Tuning a minibinder against an HxlR-type protein

The target is an HTH hxlR-type domain-containing protein, a member of a helix-turn-helix family. The site is a helical surface that mixes aromatic and aliphatic side chains with charged ones.

Target sequence: MTDDVFLADCRARLGFDLLSNTWNAVVLWALRDGPRRPVELTERIGGISSKVLTETLRRLQFNGLVARQVRADAPSRVEYQLTDLGRTLLAPIGAVGVWAFENGDDVMAAQEASCTPGTPASESPPTR

Starting binder, 88 residues: SLSPEERERAREVVAEMNELLRLMERLHRRAPNDRLEKQIRTLRREAKKYAADPSQLLEAESRLIFAREAFRSFLEKRGLTEEEVAAQ

Computed backbone of the complex, before any changes:
Amino acid sequence: MTDDVFLADCRARLGFDLLSNTWNAVVLWALRDGPRRPVELTERIGGISSKVLTETLRRLQFNGLVARQVRADAPSRVEYQLTDLGRTLLAPIGAVGVWAFENGDDVMAAQEASCTPGTPASESPPTR
Amino acid sequence: SLSPEERERAREVVAEMNELLRLMERLHRRAPNDRLEKQIRTLRREAKKYAADPSQLLEAESRLIFAREAFRSFLEKRGLTEEEVAAQ
């Protein structure tokens, strides 16, 4: 088994494509503890517009990762929740988040060394 | 500027970071580990950063979430629980 075989695998590319979209990962993670309304997701996910959230939810639903539910006792209240398939992405998303938490300072220091010689800036650029 | 609610939440987030940090440090003293040391170093810096600048509340909440996941995953691989670490 080689890296060339892994990189040629179209199913591996699908996983990378899904995770490379920041909003996909963030929305999936925001749903980890149960169903949420779009307004709740907008409040929890800083910086996401209602339009971007709607597009993200549609894309995740198309890929079978979230399900849209209309509550019988409150038809105007729409919630989204992870499907079983969507839940399987929480582990890889979490792993990337943990890696960034543990190693982000080293990445930022390397970036500062490349752009601003002689200034180690472990605190200069925020992660975002 | 920050609302009173946002200032209170920012203080709570930093307090949670410091609580987690104390647990990590307790475990590290008994069982030093390079990966846990990275987690401690990062969380100590971040708790200090967000204590000094409460306007970064959403970023701080996200960082706390993954700090907790990092420690949970570390403990799981070692067959430990937070309760066991706290009892020492």
């Amino acid at each position: 088994m080689t890296d060339d075989v892994f990189l040629a695998d179209c199913r591996a590319r699908l996983g990378f494509d899904l995770l490379s979209n920041t909003w996909n990962a963030v929305v999936l993670w925001a749903l980890r503890d149960g169903p949420r309304r779009p307004v709740e997701l907008t409040e929890r996910i800083g910086g996401i517009s209602s339009k971007v959230l709607t597009e993200t939810l549609r894309r995740l639903q198309f890929n079978g990762l979230v399900a849209r539910q209309v509550r019988a006792d409150a038809p105007s209240r729409v919630e989204y929740q992870l499907t079983d398939l969507g839940r399987t992405l929480l582990a890889p998303i979490g792993a990337v988040g943990v890696w960034a938490f543990e190693n982000g300072d080293d990445v930022m220091a390397a970036q500062e060394a490349s752009c601003t010689p002689g200034t180690p800036a472990s605190e200069s650029p925020p992660t975002r | 500027s920050l609302s009173p609610e946002e200032r209170e939440r920012a203080r709570e987030v930093v307090a949670e970071m410091n609580e987690l940090l104390r647990l990590m440090e307790r475990l590290h003293r008994r069982a030093p580990n390079d990966r846990l040391e990275k987690q401690i170093r990062t969380l100590r810096r971040e708790a200090k950063k967000y204590a000094a600048d409460p306007s970064q509340l959403l970023e701080a909440e996200s960082r706390l979430i993954f700090a907790r996941e990092a420690f949970r995953s570390f403990l799981e691989k070692r067959g430990l629980t937070e309760e066991e670490v706290a009892a020492q």

At the start, the binder's second and third helices lie against the target around its Trp29, Val98, Phe101 and Glu102. Nothing here is measured in a lab: every structure and every effect is a computed prediction. Each round makes replacements in the baseline, the best design so far. Residues belong to the binder unless marked as the target's.

Problem: Glu6, in the first helix, has no lasting contact with the target. How does E6N alter the predicted interaction?

Solution: It is greatly enhanced, and E6N enters the baseline. Asn6 and the Ser3 backbone hydrogen-bond to target Glu43. The binder shifts, so that Lys38 pairs with target Asp106 and Leu43 meets target Phe101, while some contacts with target Glu102 and Asn103 disappear. Removing a negative charge probably lets this end approach the target's glutamate.

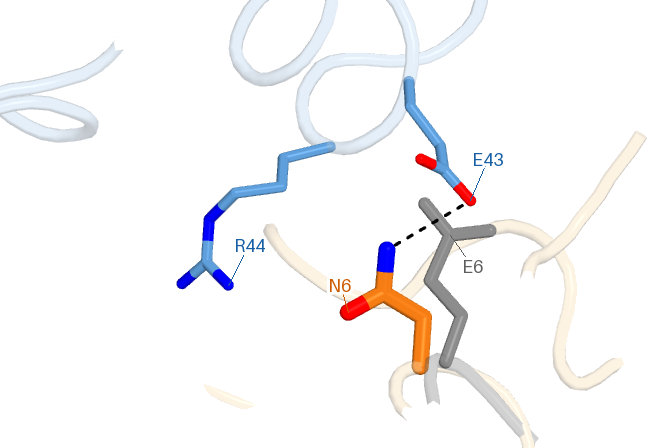
E6N near target Glu43 and Arg44, with the old binder overlaid on the new pose, the old side chain gray, the new one orange and target residues blue. Throughout, dashed lines are the polar contacts of just the one model drawn; the text counts only contacts that most of the models share.

Problem: Leu43, in the second helix, rests on target Phe101, and Phe66, in the third, covers target Trp29, Gly97 and Val98. Is L43Y+F66S predicted to bind less or more avidly than the baseline?

Solution: Far less avidly, so the baseline stays. The variant cannot be placed reliably on the target. Serine probably leaves a hydrophobic patch uncovered, though the bulkier tyrosine may also contribute.

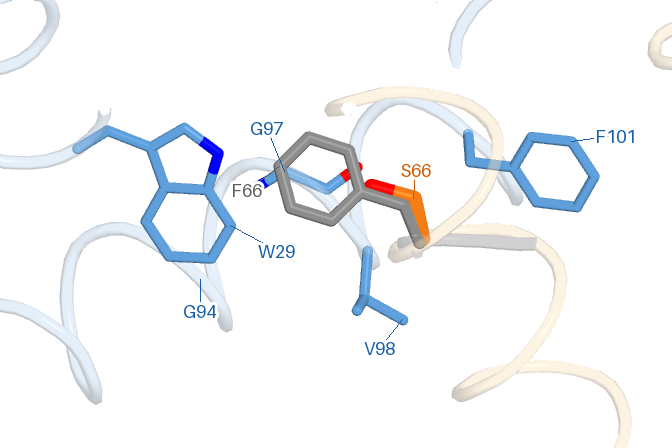
F66S overlaid on the earlier pose, with target Trp29, Gly94, Gly97, Val98 and Phe101.

Problem: Gln39 in the second helix and Arg63 in the third both lean on target Phe101, while Glu76, further along the third, has no regular partner. If we introduce Q39R+R63Q+E76A, does predicted binding go down?

Solution: No, it goes up, and all three are kept. Arg39 lies against target Phe101 and Glu102 and forms a salt bridge with the latter. Gln63 only grazes target Phe101, and Ala76 stays off the interface. Better placement of positive charge may explain the gain, but this round cannot divide the credit.

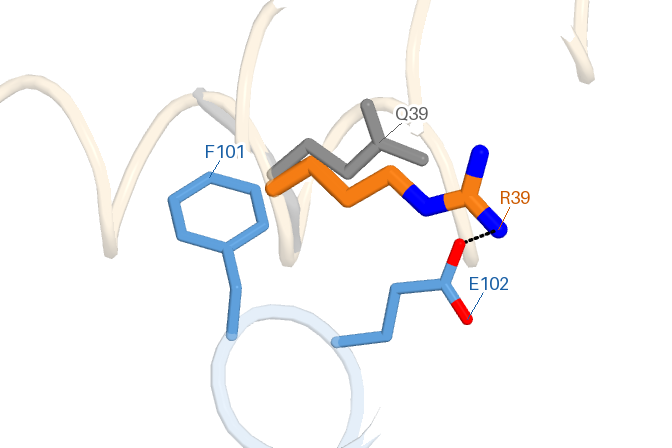
Q39R with target Phe101 and Glu102.

Problem: Glu8 in the first helix and Lys48 and Tyr50 in the second make no persistent target contact. Does E8A+K48R+Y50A make the binder stick better?

Solution: No, predicted binding is much worse, and the set is dropped. No dependable pose emerges, and the contacts do not explain why. Losing the large tyrosine might disturb the binder's own fold.

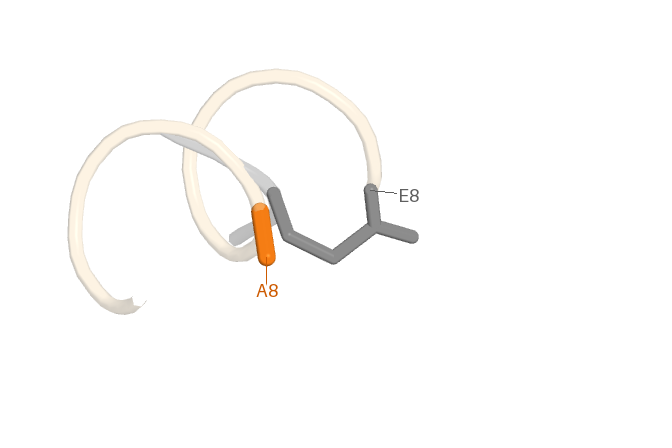
E8A overlaid on the earlier pose, with no target residue close enough to draw.

Problem: Asn33 sits in the loop before the second helix, without a steady target partner. What does N33S do to the interaction?

Solution: The predicted interaction is diminished, so Asn33 stays. Serine finds no partner either, leaving the loss unexplained by contacts. Asparagine may help shape the loop.

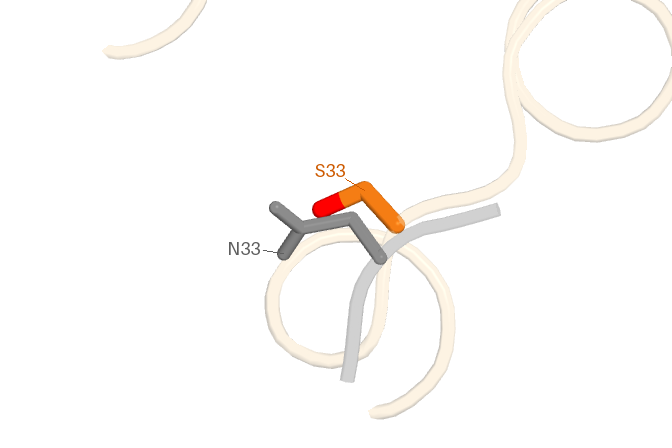
N33S, with no target residue within drawing range.

Problem: Asn6 now brushes target Glu43. Arg45 in the second helix forms a salt bridge with target Asp105, as Glu61 in the third does with target Arg44. Does N6Q+R45V+E61Y bind less or more avidly?

Solution: Much less avidly in the prediction, and it is set aside. Its position on the target becomes uncertain. Neither valine nor tyrosine can keep a salt bridge, a plausible cause, although the longer Gln6 cannot be excluded.

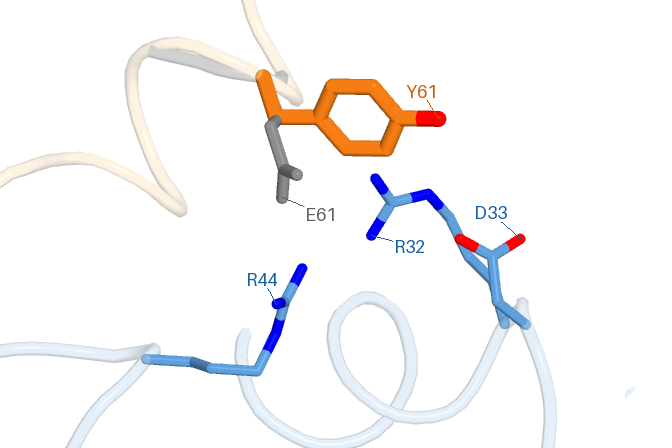
E61Y overlaid on the earlier pose, with target Arg32, Asp33 and Arg44.

Problem: Leu58, in the third helix, nestles against target Ala30, Arg44 and Ile45, with a backbone hydrogen bond to that arginine. Glu61 pairs with the same arginine, and Phe66 covers target Trp29, Gly94, Gly97 and Val98. With L58V+E61Q+F66V, does binding go down?

Solution: Yes, predicted binding drops steeply, and the baseline stands. No convincing complex forms. The short valines probably underfill the hydrophobic surface while glutamine gives up a charge pair, but their effects are mixed here.

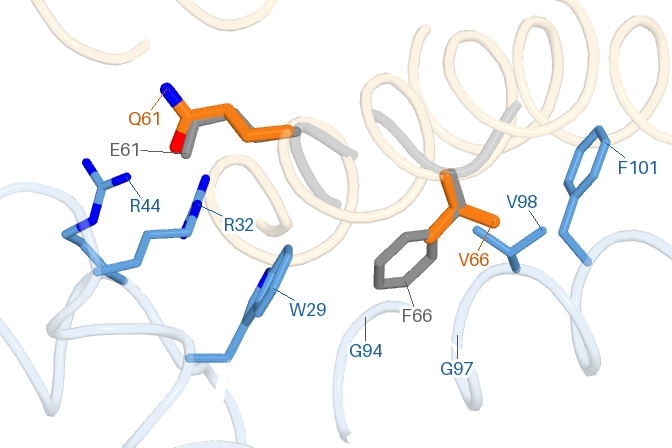
F66V and E61Q overlaid on the earlier pose, with target residues including Trp29, Arg32, Arg44 and Phe101.

Problem: Ala70, in the third helix, sits against target Phe101 and Glu102. Does A70I help the binder stick?

Solution: No, it makes modelled binding far worse, so alanine remains. The binder loses its well-defined placement, which suggests there is too little room for a branched side chain.

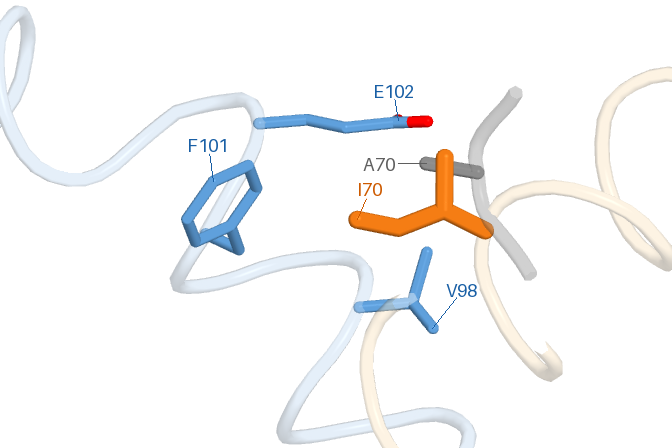
A70I with target Val98, Phe101 and Glu102.

Problem: Neither Leu36 in the second helix nor Ser55 in the following loop consistently touches the target. How does L36A+S55K alter the interaction?

Solution: The computed interaction is enhanced, and both join the baseline. Lys55 just reaches target Glu43, while Ala36 has no stable contact. Arg39 stops packing against target Glu102 but keeps its salt bridge, and Ala70 leaves target Phe101. Attraction between lysine and glutamate may help, though so light a contact explains little.

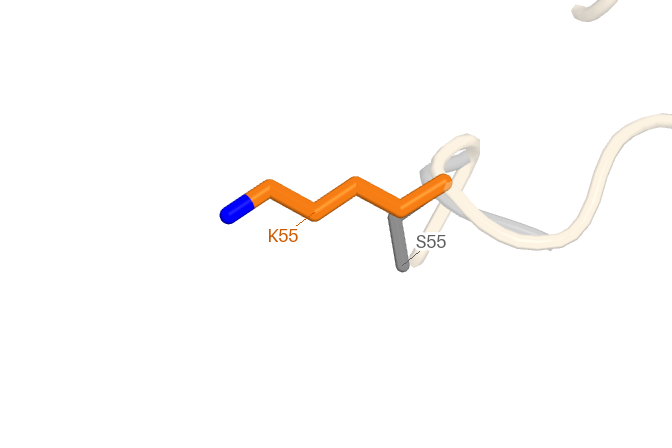
S55K, with no target residue near enough to show.

Problem: Ala67, in the third helix, lies against target Phe101. Should we expect A67W to bind less or more avidly?

Solution: It is expected to bind far less avidly and is not kept. No trustworthy pose is found. Aromatic rings can stack, but the gap here is probably too narrow for tryptophan.

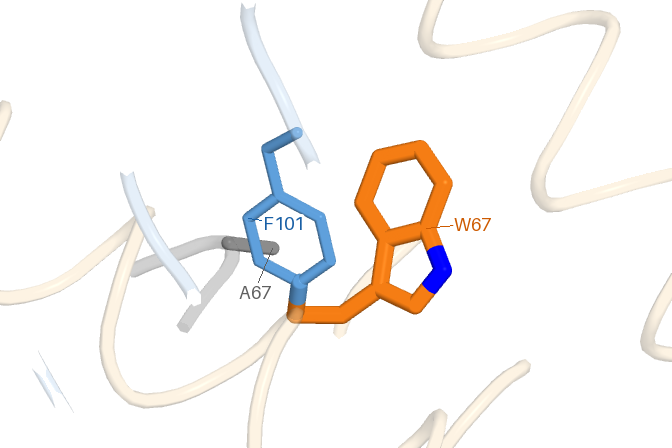
A67W with target Phe101.

Problem: Ser1, at the tip of the chain, skims target Glu43, while Glu8 and Arg11 in the first helix lie off the interface. If we introduce S1G+E8A+R11E, does binding fall?

Solution: No, predicted binding holds about steady, and the baseline is unchanged. Gly1 skims the same glutamate, and the others remain uninvolved. Since E8A is tolerated here, K48R or Y50A becomes the likelier cause of the loss in round four.

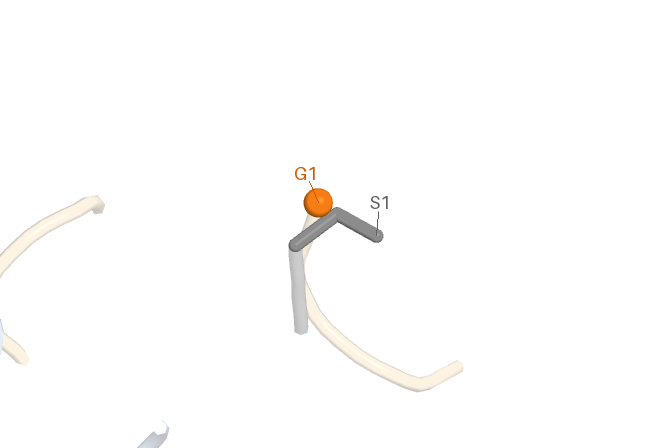
S1G, with no target residue close enough to appear.

Problem: Lys38, in the second helix, forms a salt bridge with target Asp106, and Ser62, in the third, hydrogen-bonds to target Trp29. Does K38N+S62W make the binder stick better?

Solution: No, computed binding is much worse, and both are discarded. Asn38 loses the bridge, and Trp62 trades the hydrogen bond for packing against target Ala25, Val26 and Trp29. Arg39 regains packing with target Glu102, but Leu2, Phe66 and Glu69 lose their contacts with target Glu43, Phe101 and Val98, respectively. The large ring may nudge the binder out of place, compounding the missing charge.

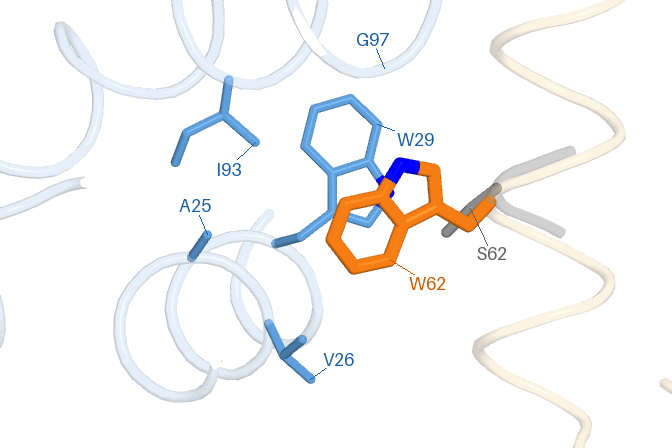
S62W with target Ala25, Val26, Trp29, Ile93 and Gly97.

Problem: Arg39 touches target Phe101 and pairs with target Glu102, Arg45 pairs with target Asp105, and Gln63 grazes target Phe101. How does R39M+R45K+Q63I change the interaction?

Solution: The predicted interaction is essentially unaltered, so the baseline stays. Met39 keeps the ring contact without the salt bridge, Lys45 preserves its bridge, and Ile63, Leu43 and Ala70 settle against target Phe101. Extra hydrophobic packing may offset the lost charge pair.

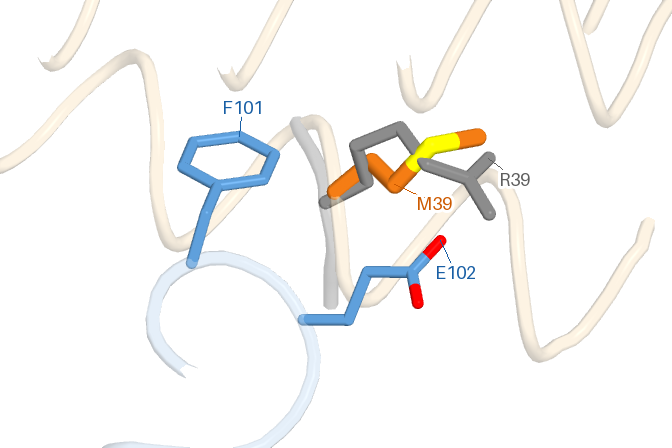
R39M with target Phe101 and Glu102.

Problem: Ser1 lightly touches target Glu43. Thr42, in the second helix, rests on target Phe101 and hydrogen-bonds to target Asp105. Does S1R+T42V bind less or more avidly?

Solution: About equally avidly, as modelled, and it is not adopted. Arg1 touches just as lightly, and Val42 keeps the packing without the hydrogen bond. Valine resembles threonine in shape, which may matter more here than the hydroxyl.

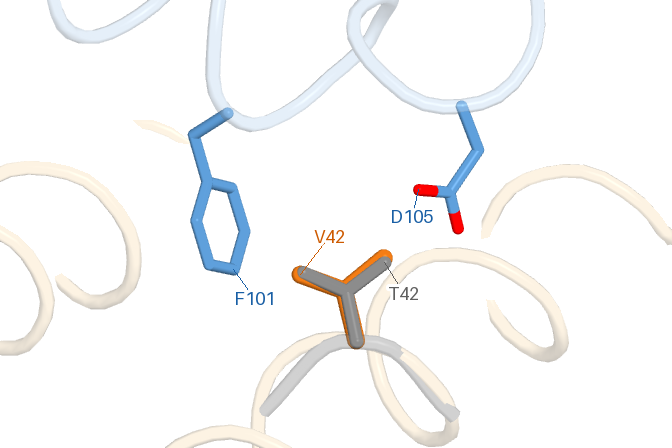
T42V with target Phe101 and Asp105.

Problem: Lys38 pairs with target Asp106, while Ala67 and Ala70 meet target Phe101 and Glu102, respectively. With K38E+A67L+A70V, does binding go down?

Solution: Yes, it is predicted to drop sharply, and none is retained. The binder has no clear placement. Glutamate would face a like charge and both larger side chains could crowd the target, so any of the three may contribute.

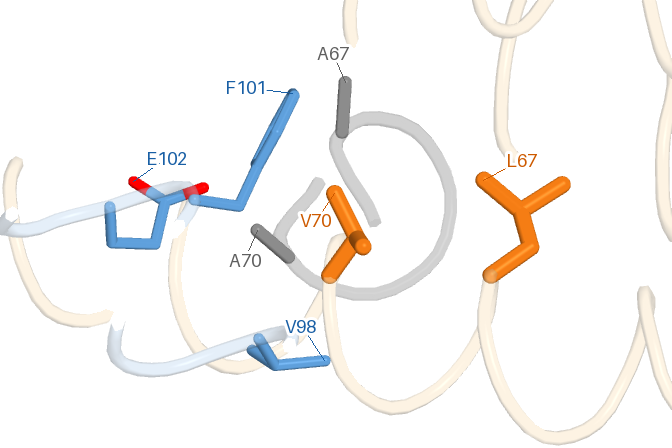
A70V and A67L with target Val98, Phe101 and Glu102.

Problem: Leu2, in the opening loop, leans on target Glu43. Leu58 fits against target Ala30, Arg44 and Ile45, and Phe66 spans the patch between target Trp29 and Phe101. Does L2Y+L58F+F66L give a better grip?

Solution: No, predicted binding is far worse, and the baseline holds. No reliable arrangement appears. The new residues are all fairly hydrophobic, so size and shape probably matter at one or more of these positions.

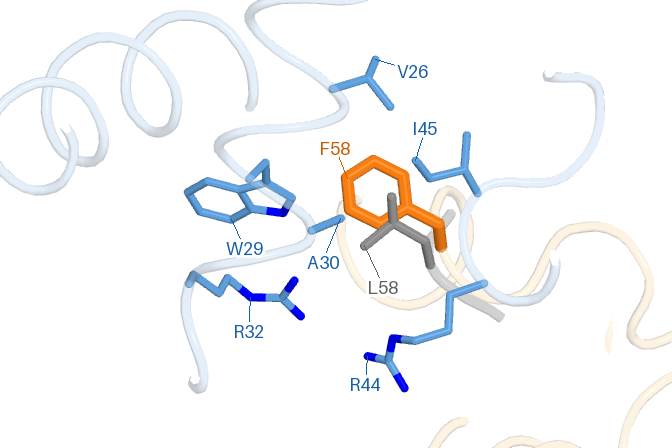
L58F overlaid on the earlier pose, with target residues including Trp29, Ala30, Arg44 and Ile45.

Problem: Glu61 now forms salt bridges with target Arg32 and Arg44. How does E61Q alone alter the interaction?

Solution: The modelled interaction is greatly diminished, so glutamate stays. Gln61 manages only a hydrogen bond to target Arg44. Because the side chains are nearly the same size, the negative charge appears to be what counts, and its loss may also have hurt in rounds six and seven.

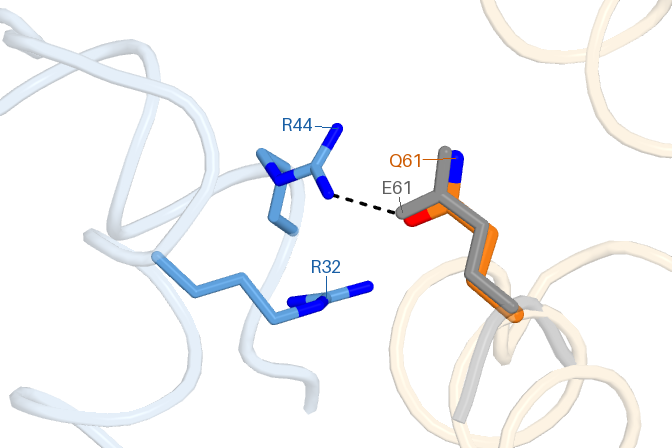
E61Q with target Arg32 and Arg44.

Problem: Gln63 makes glancing contact with target Phe101. Does Q63R, which restores the starting residue, bind less or more avidly?

Solution: Far less avidly by prediction, and glutamine remains. Arg63 only brushes target Ala100 and Phe101, while Phe66 loses contact with that target ring. A long, charged side chain may disturb the local packing. This suggests that R63Q contributed in round three, and it fits the apparent tolerance of uncharged isoleucine.

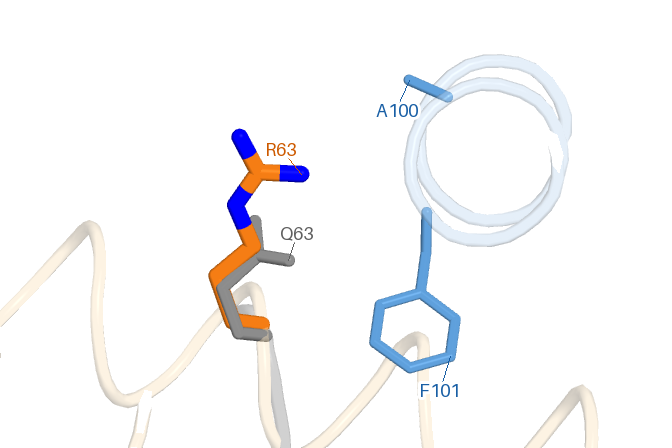
Q63R with target Ala100 and Phe101.

Problem: Ala67 still rests against target Phe101. Does A67F make the binder stick better?

Solution: No, it makes predicted binding much worse, and alanine is kept. The complex cannot be modelled with confidence. As with tryptophan, and possibly leucine, the likely obstacle is lack of space.

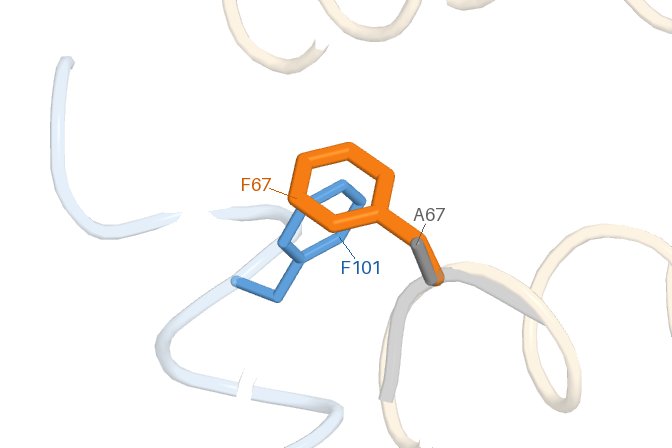
A67F overlaid on the earlier pose, with target Phe101.

The best design overall is the baseline from round nine, E6N+L36A+Q39R+S55K+R63Q+E76A. It is predicted to bind far better than the start, with a confidently modelled interface.

Final sequence: SLSPENRERAREVVAEMNELLRLMERLHRRAPNDRAEKRIRTLRREAKKYAADPKQLLEAESQLIFAREAFRSFLAKRGLTEEEVAAQ

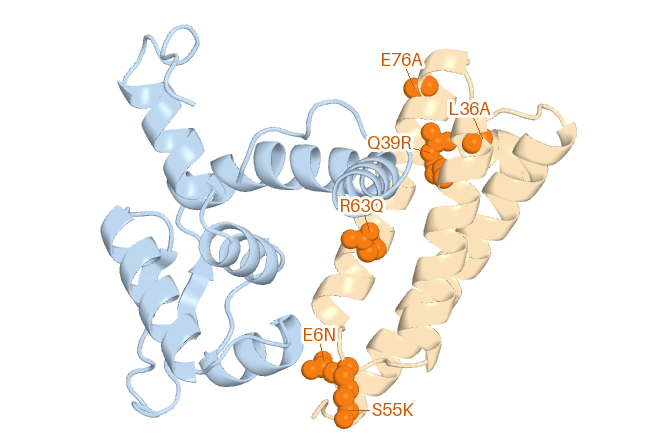
The whole final complex, with the target pale blue, the binder pale orange and side chains that differ from the start as orange spheres.

The predictions favor a closely fitted third helix. Leu58 sits by target Ala30 and Ile45, Ser62 and Ile65 meet target Trp29, and Phe66 covers the patch from there to target Phe101. Keeping Leu58, Ser62 and Phe66 looks prudent, though each is replaced only in combinations. Single replacements give firmer support for a negative charge at 61, facing target Arg32 and Arg44, and for small alanines at 67 and 70.

Around that core, the predictions favor complementing the target's acids: neutral Asn6 at target Glu43, Lys38 at target Asp106, and arginine or lysine at 45 for target Asp105. Positions 39 and 42 seem to accept hydrophobic alternatives that keep contact with target Phe101. The changes to avoid are a return to glutamate at 6, loss of charge at 61, arginine at 63, added bulk at 67 or 70 and, less severely, serine at loop position 33.